The target is the flagellar brake protein YcgR from Thauera aminoaromatica.

Target sequence: MAELSTPSPASPAPLDGGRGDELEKFTLRGARQILQLLQDLITHRGLITAHTGGGHSFMTAVLKVDEERGRVVLDPSPDPQANRRALAAPRLTCVTQLDGIRIQFPLVGLGEGQDKGRPALFAPLPAEMLRLQRREFYRLQVPLAHELSCLLKAEDLARKPVEVSARVIDIGAGGVAVVVPTGAAEFVIGGTLPACRLALPDGEPIELDLEVRNLNRQTQRNGTEQLRVGLRFAALPRAADTRIQRYIFKTERALNAKARGGL

Starting nanobody sequence: DVQLVESGGGLVQAGGSLRLSCAASGFTFSFRAMYWGRQAPGKGREWVSGIASGGGSQAYASSVKGRFTISRDNAKNTLYLQMNNLKPEDTALYYCAKQDYELGYFSAWGQGTQVTVSS

Computed backbone of the complex, before any changes:
Amino acid sequence: MAELSTPSPASPAPLDGGRGDELEKFTLRGARQILQLLQDLITHRGLITAHTGGGHSFMTAVLKVDEERGRVVLDPSPDPQANRRALAAPRLTCVTQLDGIRIQFPLVGLGEGQDKGRPALFAPLPAEMLRLQRREFYRLQVPLAHELSCLLKAEDLARKPVEVSARVIDIGAGGVAVVVPTGAAEFVIGGTLPACRLALPDGEPIELDLEVRNLNRQTQRNGTEQLRVGLRFAALPRAADTRIQRYIFKTERALNAKARGGL
Amino acid sequence: DVQLVESGGGLVQAGGSLRLSCAASGFTFSFRAMYWGRQAPGKGREWVSGIASGGGSQAYASSVKGRFTISRDNAKNTLYLQMNNLKPEDTALYYCAKQDYELGYFSAWGQGTQVTVSS
């Protein structure tokens, strides 16, 4: 017989963007606030990435909110395997943006059913929603052509110092996300990597201390397994902050000019 | 099956000390980073401390740094949390958790042990 333990405590949320107490000021727990934010997502037709664990996710949307029954109705995936993972997961971590503001919320107790005769997923209203309305949580997706890298000073599994050159996949005012080969080093959430070097296109690499915020396994398109490491700038000197903001601004401006020029 | 069993909680006066233990089974303990978390009444979950698989790297929440020490004994498959100079705000259910890169979250946690710190 599979273990039928008492309900486990809710799984700790991913620490992406911070520890729970550091994010408390951005957390909505009032029922009215939660309902309004969900309605805003419906009105703006916000696409949601629902993470089911193990590096798996699927795209969904909130179709409606049933206030009387305290439920949200989600669009199922066209991939039946994604739906099975979602239904088996102890929780979904839903991530989206609304007007450039990152929105994140957990859903637990996901079930399947029908809405107006069409397949749908159902869950109780989330008890909390995170609305990260601060500039340091904005993350620029780094264009592949820029080949931004960060040299991490870490330890391998034998506690020996190693230097790992990690590709930067996104960057914001508060940190970076990088990818490293699985097993290249061991990272501990909350740990500090001193004297790392961030290589921007202009000027010398920036020396900075990084704090590990989250870790996820990812599979590249060639089948290679990597570790995505979310890193926070621990104490960013003003000059370094200025260089990072300039890189973000220039890159965004170039991307916007390309979009306008394509008309 | 992965099992994590916490013990060592209890009632203690402010300024006192407790040592929590987490007995692990069902996986290769020495291959996983391990963590302590807590949940206080009326608050969300809080990460407390983490330790690398070999015990070399350790990390602490700012609220406990300097007062709490995480350690592990890989020969006994046991994780520890030494808590000194306890404060009423440390009152919480404490649980241990196992690192699992495949799920993107901690993949297992125990039922927890209650720590209550009185004034």
């Amino acid at each position: 017989m599979a273990e039928l333990s008492t309900p486990s405590p809710a799984s700790p949320a991913p620490l992406d963007g911070g520890r729970g107490d550091e994010l408390e000021k951005f957390t909505l727990r009032g029922a009215r606030q939660i309902l309004q934010l969900l309605q805003d997502l419906i009105t703006h037709r916000g696409l949601i990435t629902a993470h089911t664990g193990g590096g798996h996710s699927f795209m969904t949307a909130v179709l409606k909110v049933d206030e009387e029954r305290g439920r949200v109705v989600l669009d199922p995936s066209p991939d039946p395997q994604a739906n099975r993972r979602a239904l088996a997961a102890p929780r979904l971590t839903c991530v989206t943006q609304l007007d450039g503001i990152r929105i994140q919320f957990p859903l637990v107790g996901l079930g399947e059913g029908q809405d107006k005769g069409r397949p749908a997923l159902f869950a109780p209203l989330p008890a909390e929603m995170l609305r990260l309305q601060r500039r340091e949580f904005y993350r620029l997706q780094v264009p592949l052509a820029h080949e931004l890298s960060c040299l991490l000073k870490a330890e391998d599994l034998a506690r020996k110092p190693v230097e790992v050159s990690a590709r930067v996949i996104d960057i914001g005012a508060g940190g970076v996300a990088v990818v490293v080969p699985t097993g290249a080093a061991e990272f501990v959430i909350g740990g500090t990597l001193p004297a790392c070097r961030l290589a921007l296109p202009d000027g010398e690499p920036i020396e900075l201390d990084l704090e590990v915020r989250n870790l996820n396994r990812q599979t590249q398109r060639n089948g290679t397994e990597q570790l995505r490491v979310g890193l926070r700038f621990a104490a960013l000197p003003r000059a370094a902050d200025t260089r990072i903001q300039r890189y973000i601004f220039k890159t965004e401006r170039a991307l916007n000019a390309k979009a306008r020029g394509g008309l | 099956d992965v099992q994590l069993v916490e013990s060592g909680g209890g009632l203690v006066q402010a300024g006192g000390s407790l040592r929590l233990s987490c007995a692990a089974s069902g996986f290769t303990f020495s291959f996983r980073a391990m963590y302590w978390g807590r949940q206080a009444p009326g608050k969300g979950r809080e990460w407390v401390s983490g330790i690398a698989s070999g015990g070399g790297s350790q990390a602490y929440a700012s609220s406990v740094k300097g007062r709490f020490t995480i350690s592990r004994d890989n020969a006994k498959n046991t994780l520890y949390l030494q808590m000194n100079n306890l404060k009423p705000e440390d009152t919480a259910l404490y649980y241990c958790a196992k690192q699992d890169y495949e799920l993107g979250y901690f993949s297992a946690w125990g039922q927890g042990t209650q720590v209550t710190v009185s004034s």

All structures and outcomes described here are computed predictions, and none has been tested experimentally.

The first round made the swap A33T in CDR1, where Ala33 only grazed the target's Glu186. The binder bearing A33T was predicted to perform like the starting design, which remained the reference. Thr33 hydrogen-bonded to Glu186 and packed against target Val188, but the binder shifted and its Tyr101 lost contact with target Leu215. The gains and losses may have cancelled.

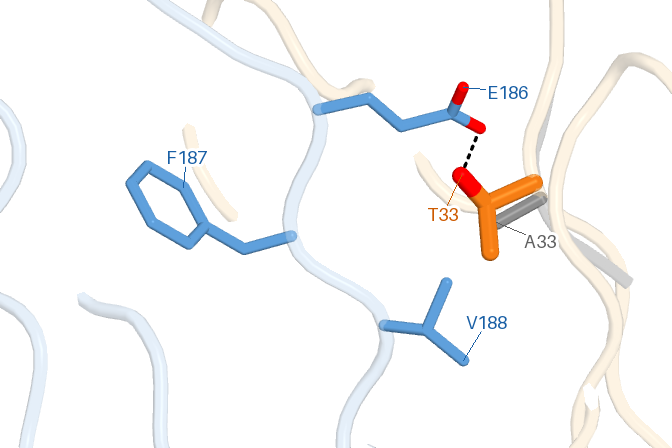
A33T near target Glu186, Phe187 and Val188, with the old side chain in gray, the new one in orange and target residues in blue. These views use one predicted model apiece and draw its polar contacts as dashes; the description keeps to bonds found in a majority of the models.

Next came Y101H in CDR3. Tyr101 lay against target Leu215 and Leu227 and made a backbone-to-backbone hydrogen bond with target Arg217. The complex with Y101H was predicted to be far looser than with the reference. No reliable binding pose emerged, so there were no new contacts to inspect. Plausibly, the smaller, more polar imidazole could not replace a tyrosine ring on those leucines.

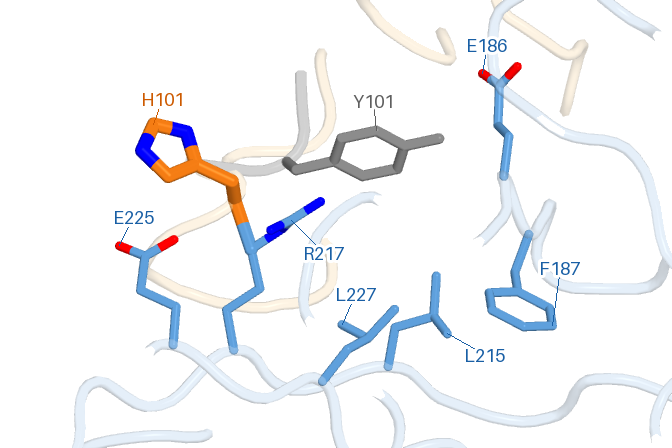
Y101H with target residues including Leu215, Arg217 and Leu227.

The swap L103H changed a CDR3 leucine that had no persistent contact with the target. Its computed outcome was a complex of essentially unchanged stability. His103 reached target Leu4 in a shifted pose, the binder's framework traded contacts along the target's N-terminal stretch, and binder Gly54 lost its hydrogen bond to target Arg159. The rearrangement apparently brought no net benefit, and leucine stayed.

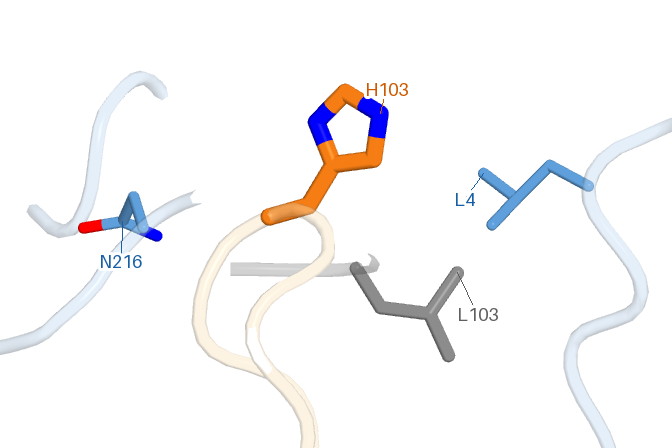
L103H near target Leu4 and Asn216, with the old binder superimposed on the new pose.

In CDR2, G50N put a side chain on a glycine that just brushed target Val188. With G50N applied, predicted binding was greatly reduced, and the binder could not be placed on the target with any confidence. There may have been no room for asparagine so close to the interface, although no contacts were available to confirm that.

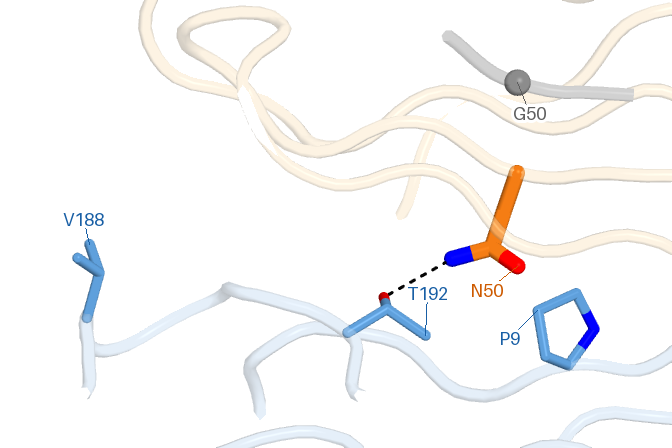
G50N with target Pro9, Val188 and Thr192.

The following round tried F31K in CDR1, where Phe31 had no regular partner on the target. In the predictions this binder outperformed the reference, and it took over that role. Lys31 found no regular partner either, and binder Arg45 lost a hydrogen bond to target Ser11 and its packing on Pro12. Lysine generally suits an exposed position better than phenylalanine, but the contacts did not explain the gain.

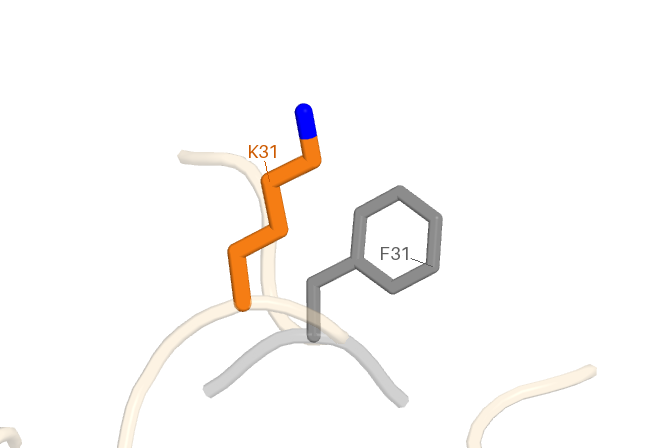
F31K, with no target residue near enough to be drawn.

On that background, A52H and E102S were made together. Ala52 in CDR2 lightly touched target Glu186 and Val188, while Glu102 in CDR3 packed against target His51 and Arg217 and formed a salt bridge with the latter. The binder bearing both swaps was predicted to underperform the reference. His52 hydrogen-bonded to target Glu186 and the Asp156 backbone, and packed among Leu157, Arg159 and Glu186. Ser102 had only glancing contact with target Gly55 and Arg217, and the pose moved. Either the added bulk at 52 or the shortened side chain at 102 could have been responsible.

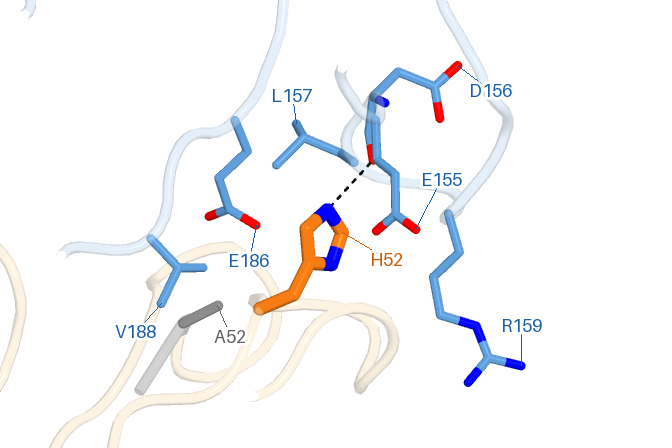
A52H with target residues including Asp156, Leu157, Arg159 and Glu186.

Another pair followed, R32H in CDR1 and S53I in CDR2. Arg32 had no lasting target contact, whereas Ser53 hydrogen-bonded to target Glu186 through both backbone and side chain. The modelled complex was likely tighter than with the reference, and both swaps were carried forward. His32 also made no lasting contact, and Ile53 only skimmed target Leu157, Glu186 and Arg217. Their neighbours did more: the backbone of binder Lys31 bonded to Arg217, while binder Ala52 packed on Glu186 and the Gly54 backbone bonded to it. The loops may have seated better, though neither swap could be credited alone. Binder Glu102 lost its salt bridge to Arg217, which suggested that this bridge was dispensable.

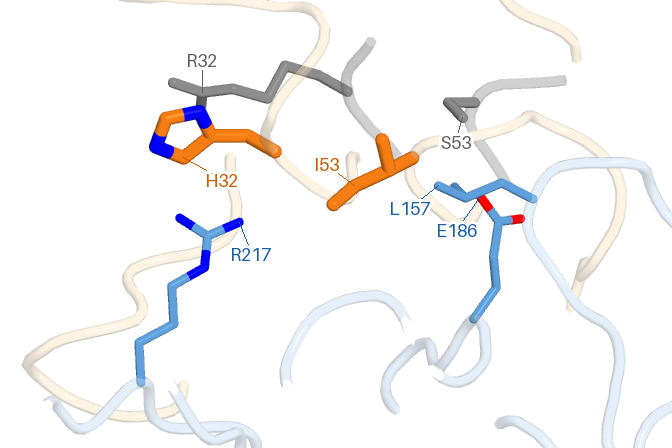
S53I and R32H with target Leu157, Glu186 and Arg217.

The swap Q58Y replaced a CDR2 glutamine in marginal contact with target Val188. Its predicted effect was to destabilize the complex. Tyr58 did no more against Val188 than glutamine had, and the binder shifted, bringing its Arg45 and Glu46 onto target Ala13. The ring seemed to add bulk without finding a surface to cover.

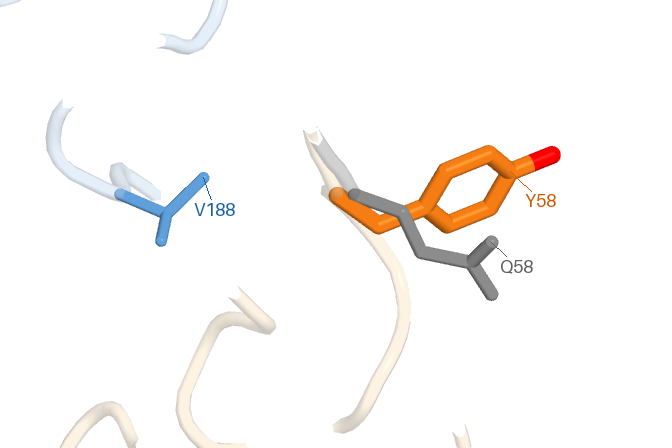
Q58Y beside target Val188, with the old binder superimposed on the new pose.

Back in CDR3, S107L altered a serine with no consistent target contact. With S107L applied, binding was expected to be roughly maintained, so the reference stood. Leu107 packed along target Pro12, Ala13 and Pro14. That proline-rich N-terminal stretch is probably flexible, which might be why extra hydrophobic contact there earned so little.

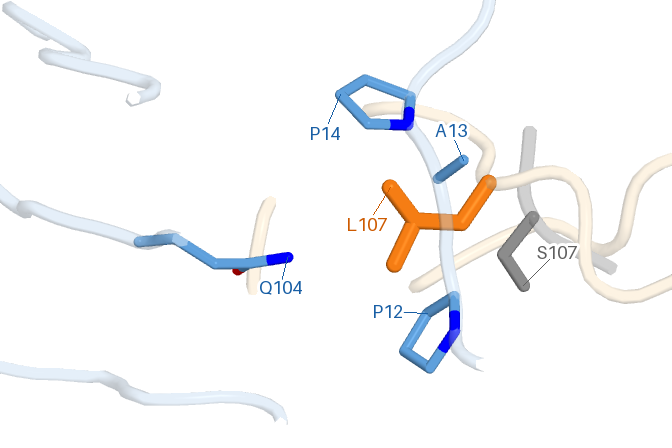
S107L with target Pro12, Ala13, Pro14 and Gln104.

The next round combined I51Y and A59Y in CDR2. Ile51 scarcely reached target Val188, and Ala59 rested on target Gly190. On assessment, the binder was predicted to underperform the reference by a wide margin, and it settled into no dependable pose. Alanine against glycine implies a close approach that a tyrosine could obstruct, but Tyr51 might equally have disturbed the loop's own packing.

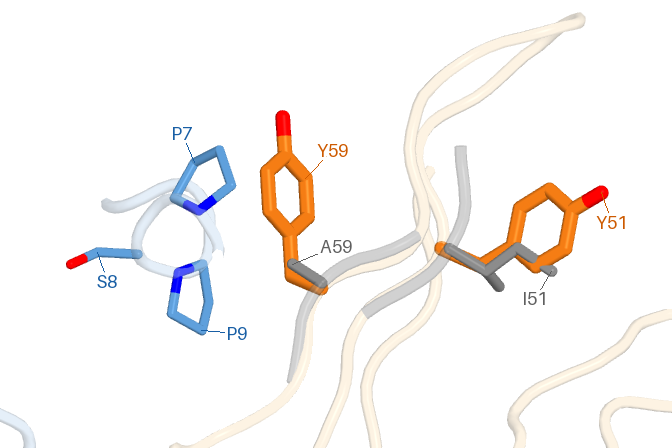
A59Y and I51Y with target Pro7, Ser8 and Pro9, the old binder superimposed on the new pose.

Also in CDR2, A52S was paired with Q58E. In the reference, Ala52 packed on target Glu186 and Gln58 grazed target Val188. The binder bearing this pair was predicted to slightly outperform the reference, and replaced it. Ser52 kept the packing and added a hydrogen bond to Glu186, while Glu58 formed a salt bridge with target Arg159. The backbones of binder Gly55 and Gly56 also bonded to Glu186, and that of Gly55 to Arg159. A small donor beside the target's carboxylate and an acid beside its arginine both made chemical sense, though their contributions were not separated.

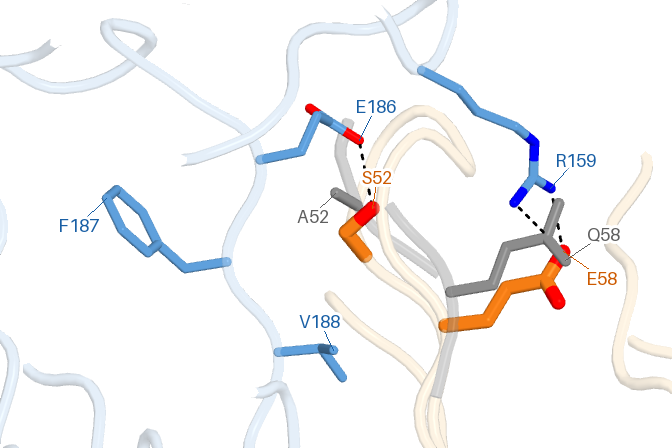
A52S and Q58E with target Arg159, Glu186, Phe187 and Val188.

Then S57L in CDR2 was combined with G104S in CDR3. Ser57 lay against target Glu186, and Gly104 made a backbone-to-backbone hydrogen bond with target Leu215. The resulting complex was computed to be slightly looser than with the reference. Leu57 spread over target Glu186, Phe187, Val188 and Gly191, and Ser104 bonded to the Leu215 backbone. However, the pose moved, breaking the polar links from binder Gly55 and Glu58 to target Arg159 and from binder Gln99 to Leu215. Those losses may have outweighed the new packing, whichever swap caused them.

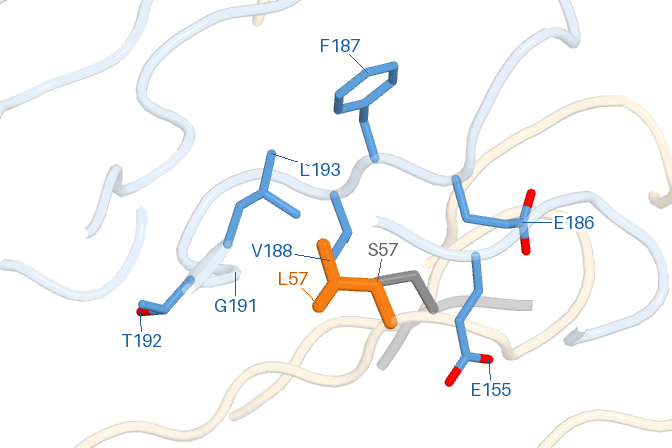
S57L with target residues including Glu186, Phe187, Val188 and Gly191.

The swap L103Y returned to binder Leu103, which by then packed against target Gln104. The predicted outcome left the complex about as stable as before, and the swap was not kept. Tyr103 lay on target Ala13 in an altered pose. The binder's framework gained contacts with target Thr6, while its Tyr105 lost packing on target Arg134. As with histidine, the position seemed to tolerate a ring without profiting from it.

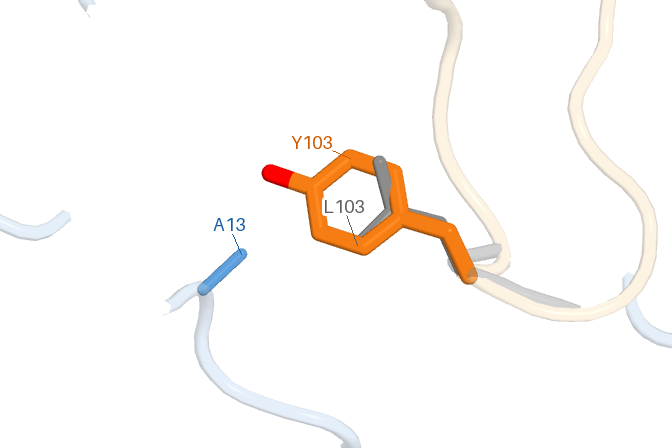
L103Y near target Ala13, with the old binder superimposed on the new pose.

The swap S57N changed only the CDR2 serine that rested on target Glu186. With S57N applied, predicted binding was reduced. Asn57 hydrogen-bonded to the Glu186 backbone, but the binder shifted, its Gly55 and Gly56 lost their bonds to Glu186, and its Glu58 lost the salt bridge to target Arg159. That bridge had also gone in the variant carrying Leu57, suggesting that a larger side chain here, polar or not, unsettled the loop.

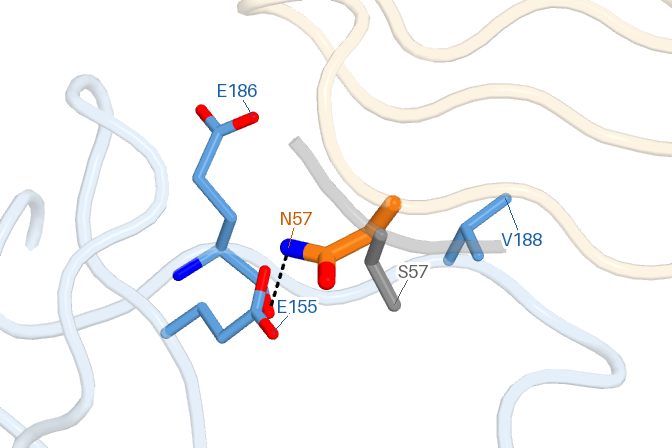
S57N with target Glu155, Glu186 and Val188.

The best design overall carried F31K, R32H, A52S, S53I and Q58E. It ranked far above the start in the predictions, and its interface was modelled with confidence.

Its sequence: DVQLVESGGGLVQAGGSLRLSCAASGFTFSKHAMYWGRQAPGKGREWVSGISIGGGSEAYASSVKGRFTISRDNAKNTLYLQMNNLKPEDTALYYCAKQDYELGYFSAWGQGTQVTVSS

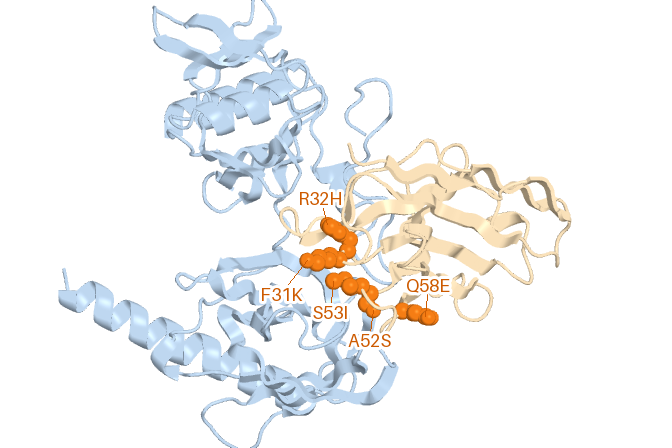
The whole final complex, with the target in pale blue, the binder in pale orange and the side chains that differ from the start as orange spheres.

Taken together, the predictions favored a binder whose CDR2 wrapped around target Glu186 and reached Arg159. That meant a small hydrogen-bonding side chain at 52, backbone bonds from Gly54 through Gly56, a compact serine at 57 and an acid at 58. In CDR3 they favored Tyr101 over histidine on target Leu215, Arg217 and Leu227, with the backbones of Tyr101 and Gly104 bonded to the target strand at Arg217 and Leu215. Binder Tyr35, Trp47 and Phe106 covered the target's Val188 to Gly190 segment, and binder Tyr105 packed against target Leu132 and Arg134, though none of these aromatics was varied. Lysine was preferred to phenylalanine at binder position 31, while His32 and Ile53 were supported only as a pair.

The predictions argued against enlarging the binder's Gly50 or Ser57, against tyrosine at 58, and against the pairs I51Y with A59Y and A52H with E102S. New contacts with the target's N-terminal stretch brought no evident benefit. What they favored most consistently was a close, polar fit around target Glu186 and Arg159, with aromatic packing kept on target Leu215 and Leu227.